A methionine lies on a methionine-rich helix of our target, a lipocalin/cytosolic fatty-acid binding domain-containing protein from Bdelloidea, and both contacting helices of a 65-residue minibinder rest against it. Nothing here is measured in a lab: structures and outcomes alike are computed.

Target: MTHNNSIEALFGTWDYVDGDNMDEYLKELGIGMMGRMMAKQVKSRLIITETDDKSALRTETTFKTTVLEFTPGVECNETTADRREFKGIIQFDDGKWIQTMHDKNGKLSMITRWIDEKYQKQIILECGTAEVHRLYRRVQ

Starting binder: GSFRITVTDDDEAIQRFVRSVLPLFLRELGVDFEEFRFSDDYDPLLRQAMEEYNRISDFFARFLF

Predicted starting complex, target first:
């Protein structure tokens, strides 16, 4: 079994396999009907690569390619493109990458990522009572 | 390690996607797209849709890795 003690286990190209309806989770984040309809139309392939001398996550979707920078265990203040402000931490614990976020009102959102025993990428998103599972399969 | 977010847009592809969603959205509201398209309300809705695209794309980029 792969021990996921580093971010390198997330590197690769991943195709979406299956997942729960994102509506409940997105509603908890305050995303309106138009945005939720857009989310249903999105086809996503995750391409996660390292850049320079840093670990970087390049996500390729219908819309955008992005690079994410973070330091494990270090709290960051972030502002999303929709101008929401929150504090977040990404930590590795027991084989899983756990991202915890609080908005300006203290509302908690969590995202847990890991590579399972079948070498598939599991993502669980939680906010309020919403819990959403997504599954990705390695392509290459 | 540290990761940096860099966002790169293909404006033509983005506009095509957004314009493909608008008829679906208006249908849910019971609004005829062909009539609405020529109204004074079309450009404001298109601007709103571009903002919603930005929100959703940012969400996917930040949170679905």
């Amino acid at each position: 079994m792969t021990h996921n003690n580093s971010i390198e286990a997330l590197f690769g190209t991943w195709d979406y396999v299956d997942g729960d309806n994102m509506d409940e989770y997105l509603k908890e984040l305050g995303i309106g009907m138009m945005g939720r309809m857009m989310a249903k139309q999105v086809k996503s392939r995750l391409i996660i690569t390292e850049t320079d001398d840093k670990s970087a996550l390049r996500t390729e979707t219908t819309f955008k390619t992005t690079v994410l920078e973070f330091t494990p265990g270090v709290e960051c203040n972030e502002t999303t493109a929709d101008r929401r402000e929150f504090k977040g931490i990404i930590q590795f614990d027991d084989g899983k990458w756990i991202q915890t976020m609080h908005d300006k009102n203290g509302k908690l959102s969590m995202i847990t990522r890991w590579i399972d025993e079948k070498y598939q990428k599991q993502i669980i998103l939680e906010c309020g009572t919403a819990e959403v599972h997504r599954l990705y399969r390695r392509v290459q | 390690g540290s990761f940096r977010i860099t966002v790169t847009d293909d404006d033509e592809a983005i506009q095509r996607f957004v314009r493909s969603v608008l008829p679906l959205f208006l249908r849910e509201l019971g609004v005829d797209f062909e009539e609405f398209r020529f109204s004074d309300d079309y450009d404001p809705l298109l601007r709103q849709a571009m903002e919603e695209y930005n929100r959703i794309s940012d969400f996917f980029a930040r949170f679905l890795f």

That residue is the target's Met38. The binder also pairs a strand with target Thr65 to Glu69, and its C-terminal end reaches in among the target's strands. Each step mutates the working design, the best binder so far.

## Step 1

Q: Would we expect E28K, F60Y and F63L to weaken binding?

A: Yes, weaker binding is predicted. Lys28 lets go of target Met37, Tyr60 trades target Val42 for contacts including a hydrogen bond to Gly35, and the smaller Leu63 no longer reaches target Phe86. Lost packing may outweigh the new bond.

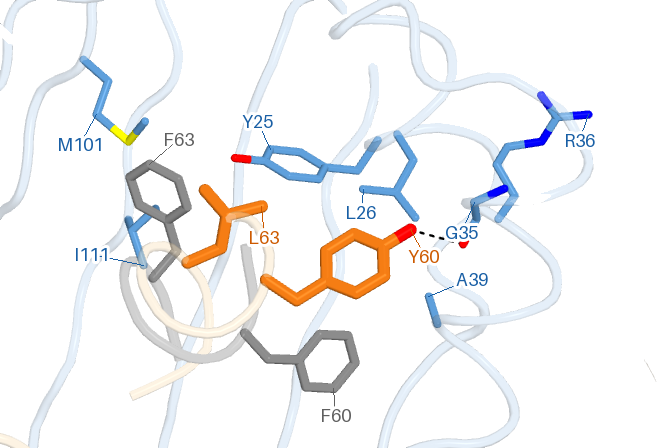
F63L and F60Y near target Gly35, Ala39 and Met101, with old side chains gray, new ones orange and target residues blue. Each close-up shows one of several predicted models, with close polar atoms joined by dashes; the text follows the consensus of the predictions, so the two can differ.

## Step 2

Q: Do S2G, F3A and V21T favour binding or disfavour it?

A: Neither, the prediction suggests, so we keep the working design. Ala3 gives up the ring's packing on target Ile7 and Phe70, Gly2 gains a backbone hydrogen bond to target Glu69, and Thr21 holds target Met38 as valine does.

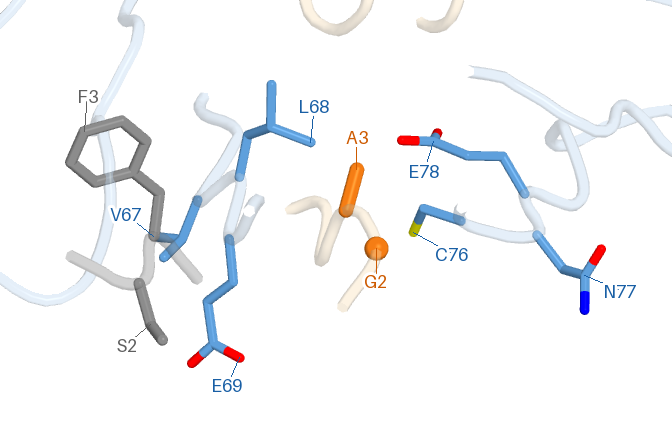
F3A and S2G near target Leu68 and Glu69, with the old binder laid onto the new pose.

## Step 3

Q: Should we worry that S2G and R55Q might wreck binding?

A: No, they are predicted to enhance it, and we carry both forward. Gln55, on helix 3, touches target Asp82 as arginine does, and Gly2 only grazes the target. Neighbouring Phe3 gains target Cys76, Glu78 and Ile90, perhaps through glycine's flexibility.

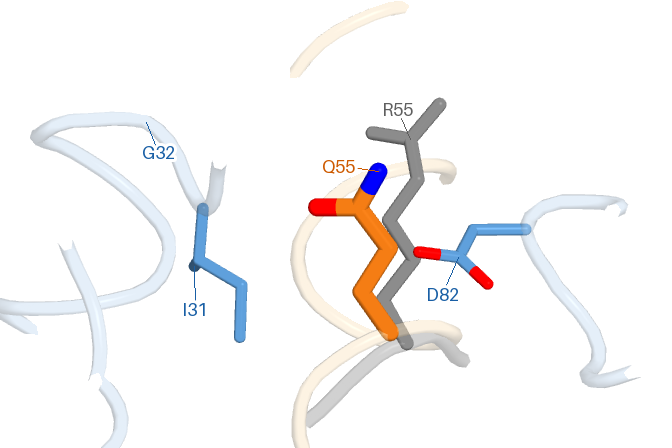
R55Q beside target Ile31, Gly32 and Asp82.

## Step 4

Q: Do F3L, Y53W and D58T improve on the working design?

A: No, predicted binding falls sharply. Leu3 loses target Ile90, and Thr58 slips from target Thr80 and Ala81. Trp53 spreads from target Met38 onto Val42 and Phe63, but the binder's Val18 loses Met38, possibly through crowding.

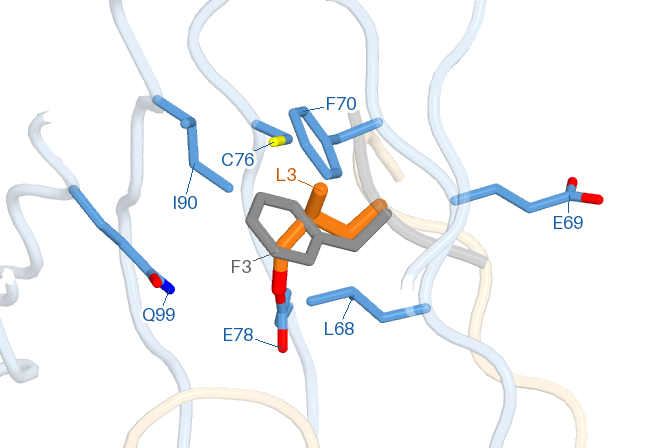
F3L among target Leu68, Phe70 and Ile90.

## Step 5

Q: With F25N and F59Y, does the binder gain or lose affinity?

A: It loses a great deal of predicted affinity. Asn25, on helix 1, abandons target Met33 and Met34. Tyr59 hydrogen-bonds to target Tyr25 but loses Met22, Leu26 and Leu125. Both mutations bring polar groups to greasy surfaces, which probably costs packing.

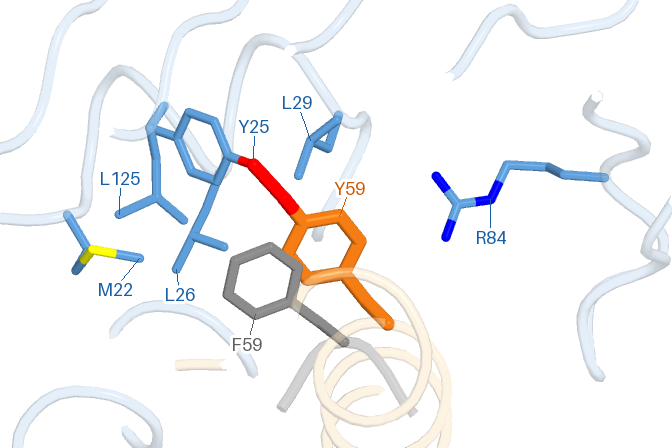
F59Y among target Met22, Tyr25 and Leu29.

## Step 6

Q: Would we anticipate poorer binding from L45W and R62H?

A: Yes, the prediction is far poorer. Trp45 adds bulk on target Met34 without finding new partners. His62, shorter and mostly uncharged, gives up arginine's salt bridge to target Glu78 and hydrogen bond to Thr79. Either mutation could be responsible.

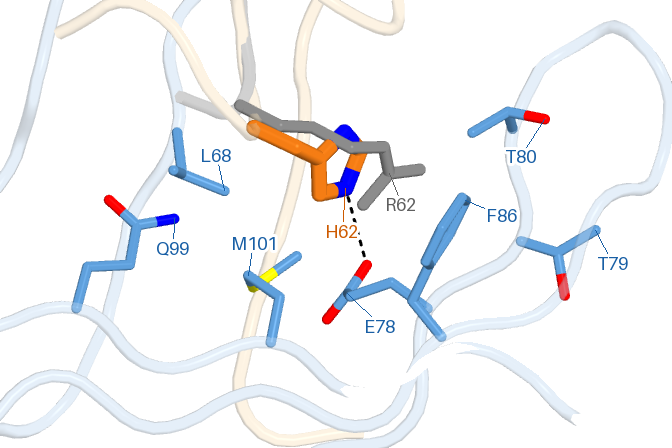
R62H near target Glu78, Thr79 and Gln99.

## Step 7

Q: Do F17Y and Y53W help binding or hinder it?

A: They hinder it severely in the prediction. Tyr17 adds a hydrogen bond to the target's Met38 backbone, and both enlarged rings reach target Val42. Yet the binder's Glu52 loses its bond to target Met34. Extra bulk may disturb how the helices sit.

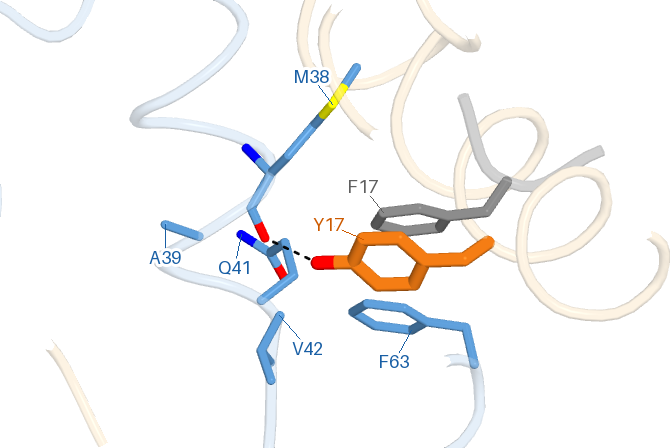
F17Y beside target Met38, Gln41 and Phe63.

## Step 8

Q: Is there reason to fear I14Y, L64W and F65Q?

A: Yes, binding is predicted to worsen greatly. Tyr14 only brushes target Phe63. In the tail, Trp64 loses target Leu125, and Gln65 keeps Leu57 but loses Leu68 and Arg113. Glutamine may be a poor substitute for a ring in this partly hydrophobic recess.

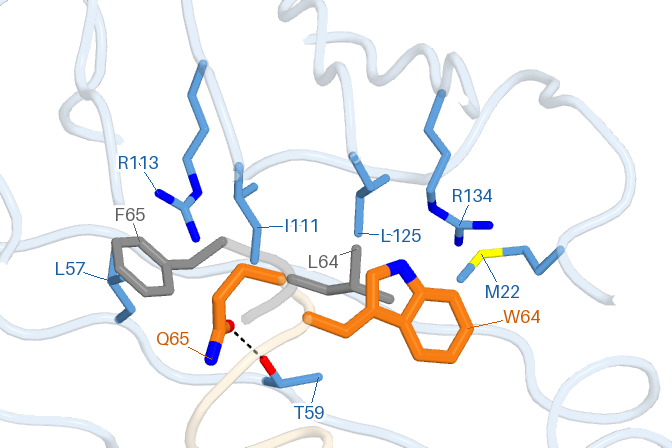
F65Q and L64W near target Leu57, Arg113 and Leu125.

## Step 9

Q: Is the variant with F3A, F25Y and E28K an improvement?

A: Yes, a predicted improvement, and it becomes the working design. Tyr25 keeps target Met33, Met34 and Met37, while Lys28 moves from Met33 to Met37. Ala3 sheds its packing around target Cys76, so that ring looks dispensable. The contacts leave the gain unexplained.

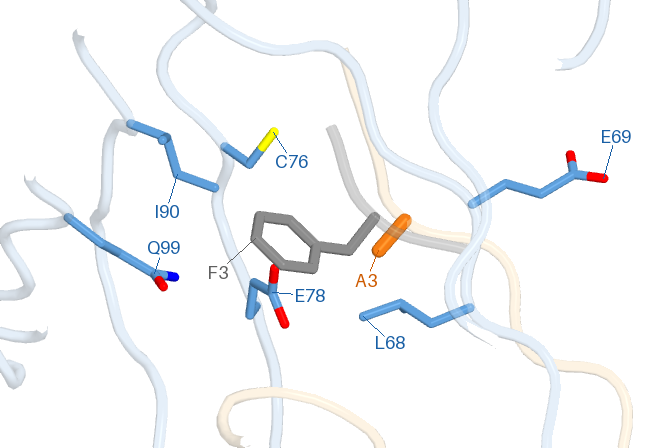
F3A near target Leu68, Cys76 and Glu78.

## Step 10

Q: Do F17Y and Y25D raise affinity or lower it?

A: They lower predicted affinity steeply. Tyr17 keeps the same partners, but Asp25 loses target Met33 and Met34, as asparagine does in step 5. These flexible, nonpolar methionines seem to prefer a broad ring, though neither mutation is tested alone.

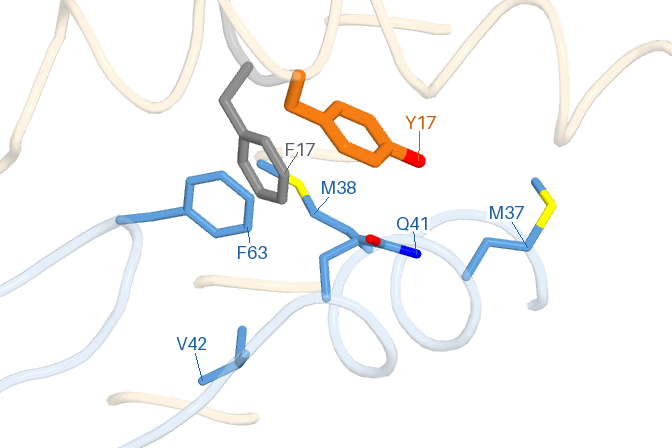
F17Y near target Met38, Gln41 and Phe63.

## Step 11

Q: Should we expect A61Y and R62Y to bind less well?

A: Yes, weaker binding is expected. Tyr61 touches target Thr66, just as alanine does. Tyr62 exchanges polar bonds to target Glu78 and Thr79 for packing on Phe86, while the binder's Leu64 loses target Arg134. Two added rings may unsettle the tail.

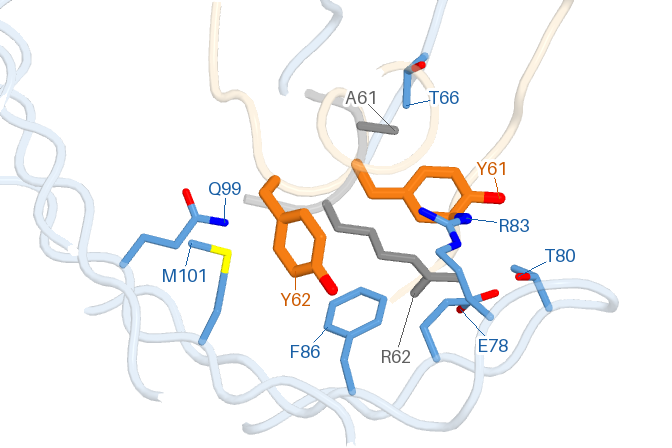
A61Y and R62Y near target Thr66, Glu78 and Phe86, with the old binder laid onto the new pose.

## Step 12

Q: Are Y53N and R62L good or bad for binding?

A: Very bad, as modelled. Asn53 still touches target Met38, with less nonpolar surface to offer. Leu62 leaves target Glu78 for Phe86. Histidine, tyrosine and leucine at this position all accompany losses, hinting that arginine suits it, although each comes with another mutation.

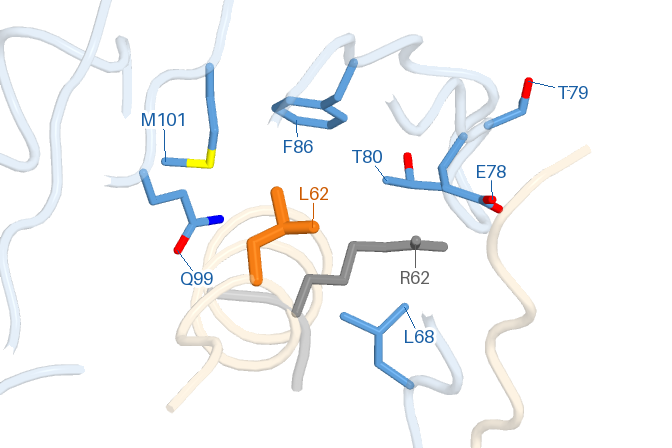
R62L near target Glu78, Phe86 and Gln99.

## Step 13

Q: Might D9N and A49L damage binding?

A: Yes, heavily, by prediction. Asn9, on the strand, hydrogen-bonds to target Lys64 but removes a complementary charge, and the binder's Ser57 loses its bond to that lysine. Leu49 stays on target Met34, where its bulk may be unwelcome.

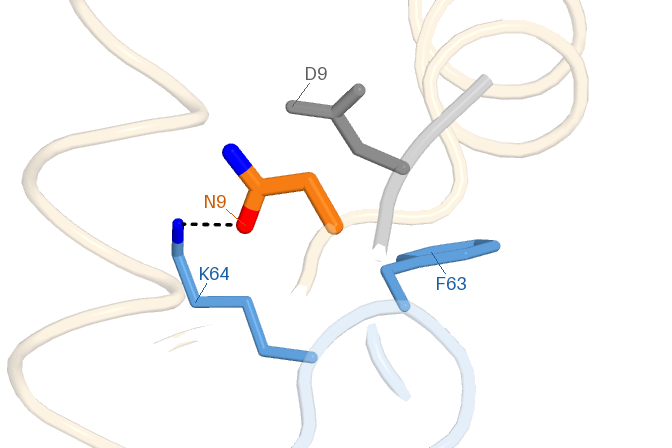
D9N beside target Phe63 and Lys64.

## Step 14

Q: Do I5Q and L64N make a better binder?

A: Yes, predicted binding improves, and we adopt both. Gln5 moves from target Leu68 to Thr66. Asn64 turns to target Leu57, and the binder's Phe65 takes over Leu125 and Arg134 and adds Met22, so the tail may sit better. The gain comes even though Arg62 loses its salt bridge and nears the like-charged target Arg84, so that bridge appears inessential.

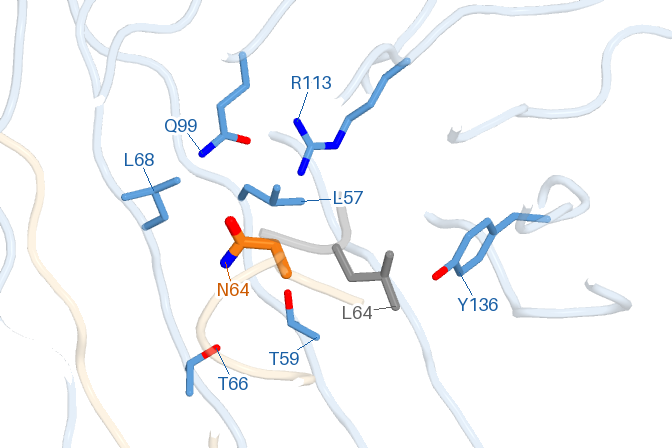
L64N near target Leu57, Thr59 and Arg113.

## Step 15

Q: Is affinity gained or lost with R4K and L29I?

A: Neither; predicted affinity is about level, and the working design stands. Lys4 preserves the hydrogen bond to target Glu69, which needs only backbone. Ile29, like the leucine it replaces, has no lasting contact with the target.

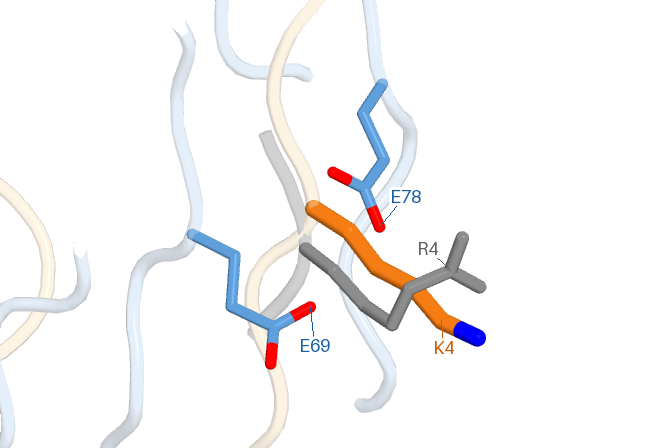
R4K beside target Glu69 and Glu78.

## Step 16

Q: Would we anticipate weaker binding with R4K, V21T and A61D?

A: No, comparable binding is predicted, so we adopt none. Lys4 keeps the strand pairing, and Thr21, shaped like valine, keeps target Met37 and Met38. Asp61 gains a salt bridge to target Lys64, perhaps offset by packing lost at target Leu26 and Leu29.

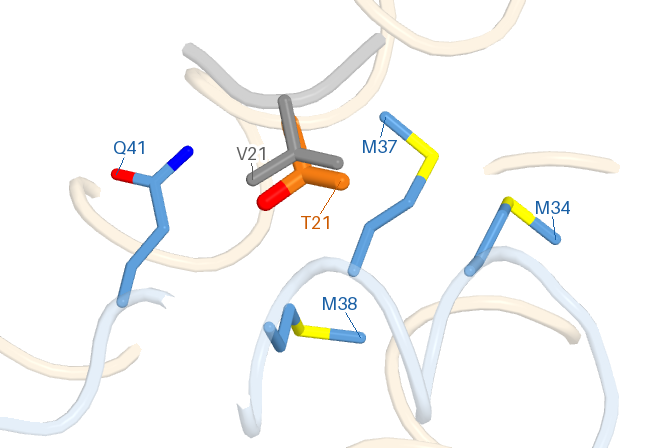
V21T near target Met37 and Met38.

## Step 17

Q: Do Q5M, D10E and A13I favour binding or disfavour it?

A: They are predicted to disfavour it, and the pose shifts. Met5 loses target Thr66, Glu10 finds no stable partner, and Ile13 only skims target Phe63. The binder's Thr8 also loses its backbone bond to target Thr65, suggesting a loosened strand pairing.

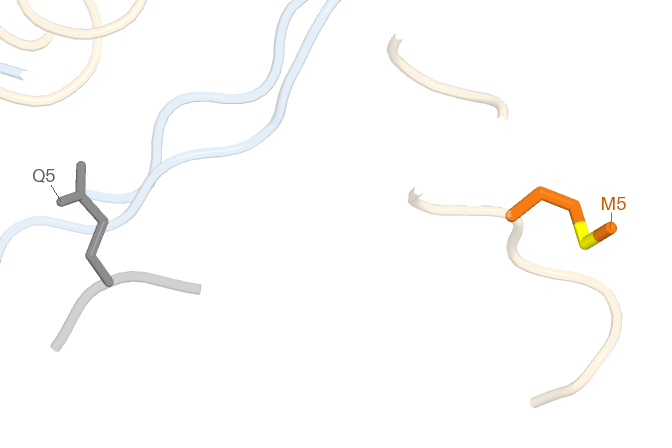
Q5M, with the old binder laid onto the new pose and no target residue close enough to draw.

## The final design

The best design comes from step 14 and carries S2G, F3A, I5Q, F25Y, E28K, R55Q and L64N. It is predicted to bind far better than the start, with a confidently modelled interface.

Final binder: GGARQTVTDDDEAIQRFVRSVLPLYLRKLGVDFEEFRFSDDYDPLLRQAMEEYNQISDFFARFNF

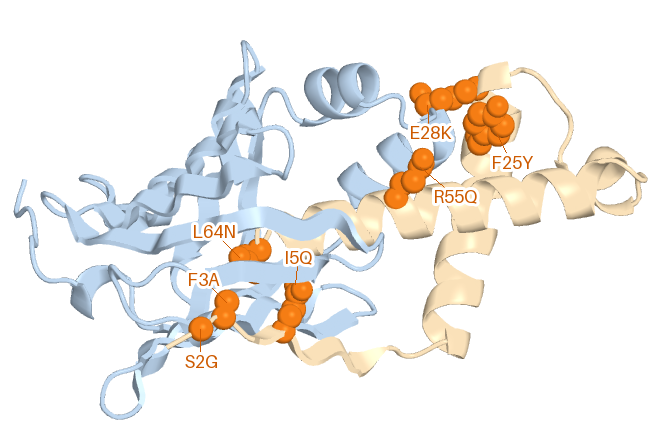
The final complex, with the target pale blue, the binder pale orange and side chains that differ from the start as orange spheres.

## What this target wants

The predictions favour nonpolar cover for the target's Met33, Met34, Met37 and Met38: phenylalanine at binder position 17, phenylalanine or tyrosine at 25, tyrosine at 53, and modest side chains at 21, 45 and 49.

Deeper in, they favour the binder's Phe59 against target Met22 and Leu26, Phe60 against Ala39 and Val42, Phe63 against Met101 and Ile111, and Phe65 against Leu125 and Arg134. Arginine remains the safest choice at 62, and a small polar residue fits at 64. Binder positions 4, 6 and 8 supply backbone pairing, while 3 and 5 need no large hydrophobe.

Since every mutation comes in company, the warnings are inferences. The predictions argue against small polar residues at 25, extra bulk around target Met34 and Met38, and replacing the binder's C-terminal phenylalanines, even for a new hydrogen bond.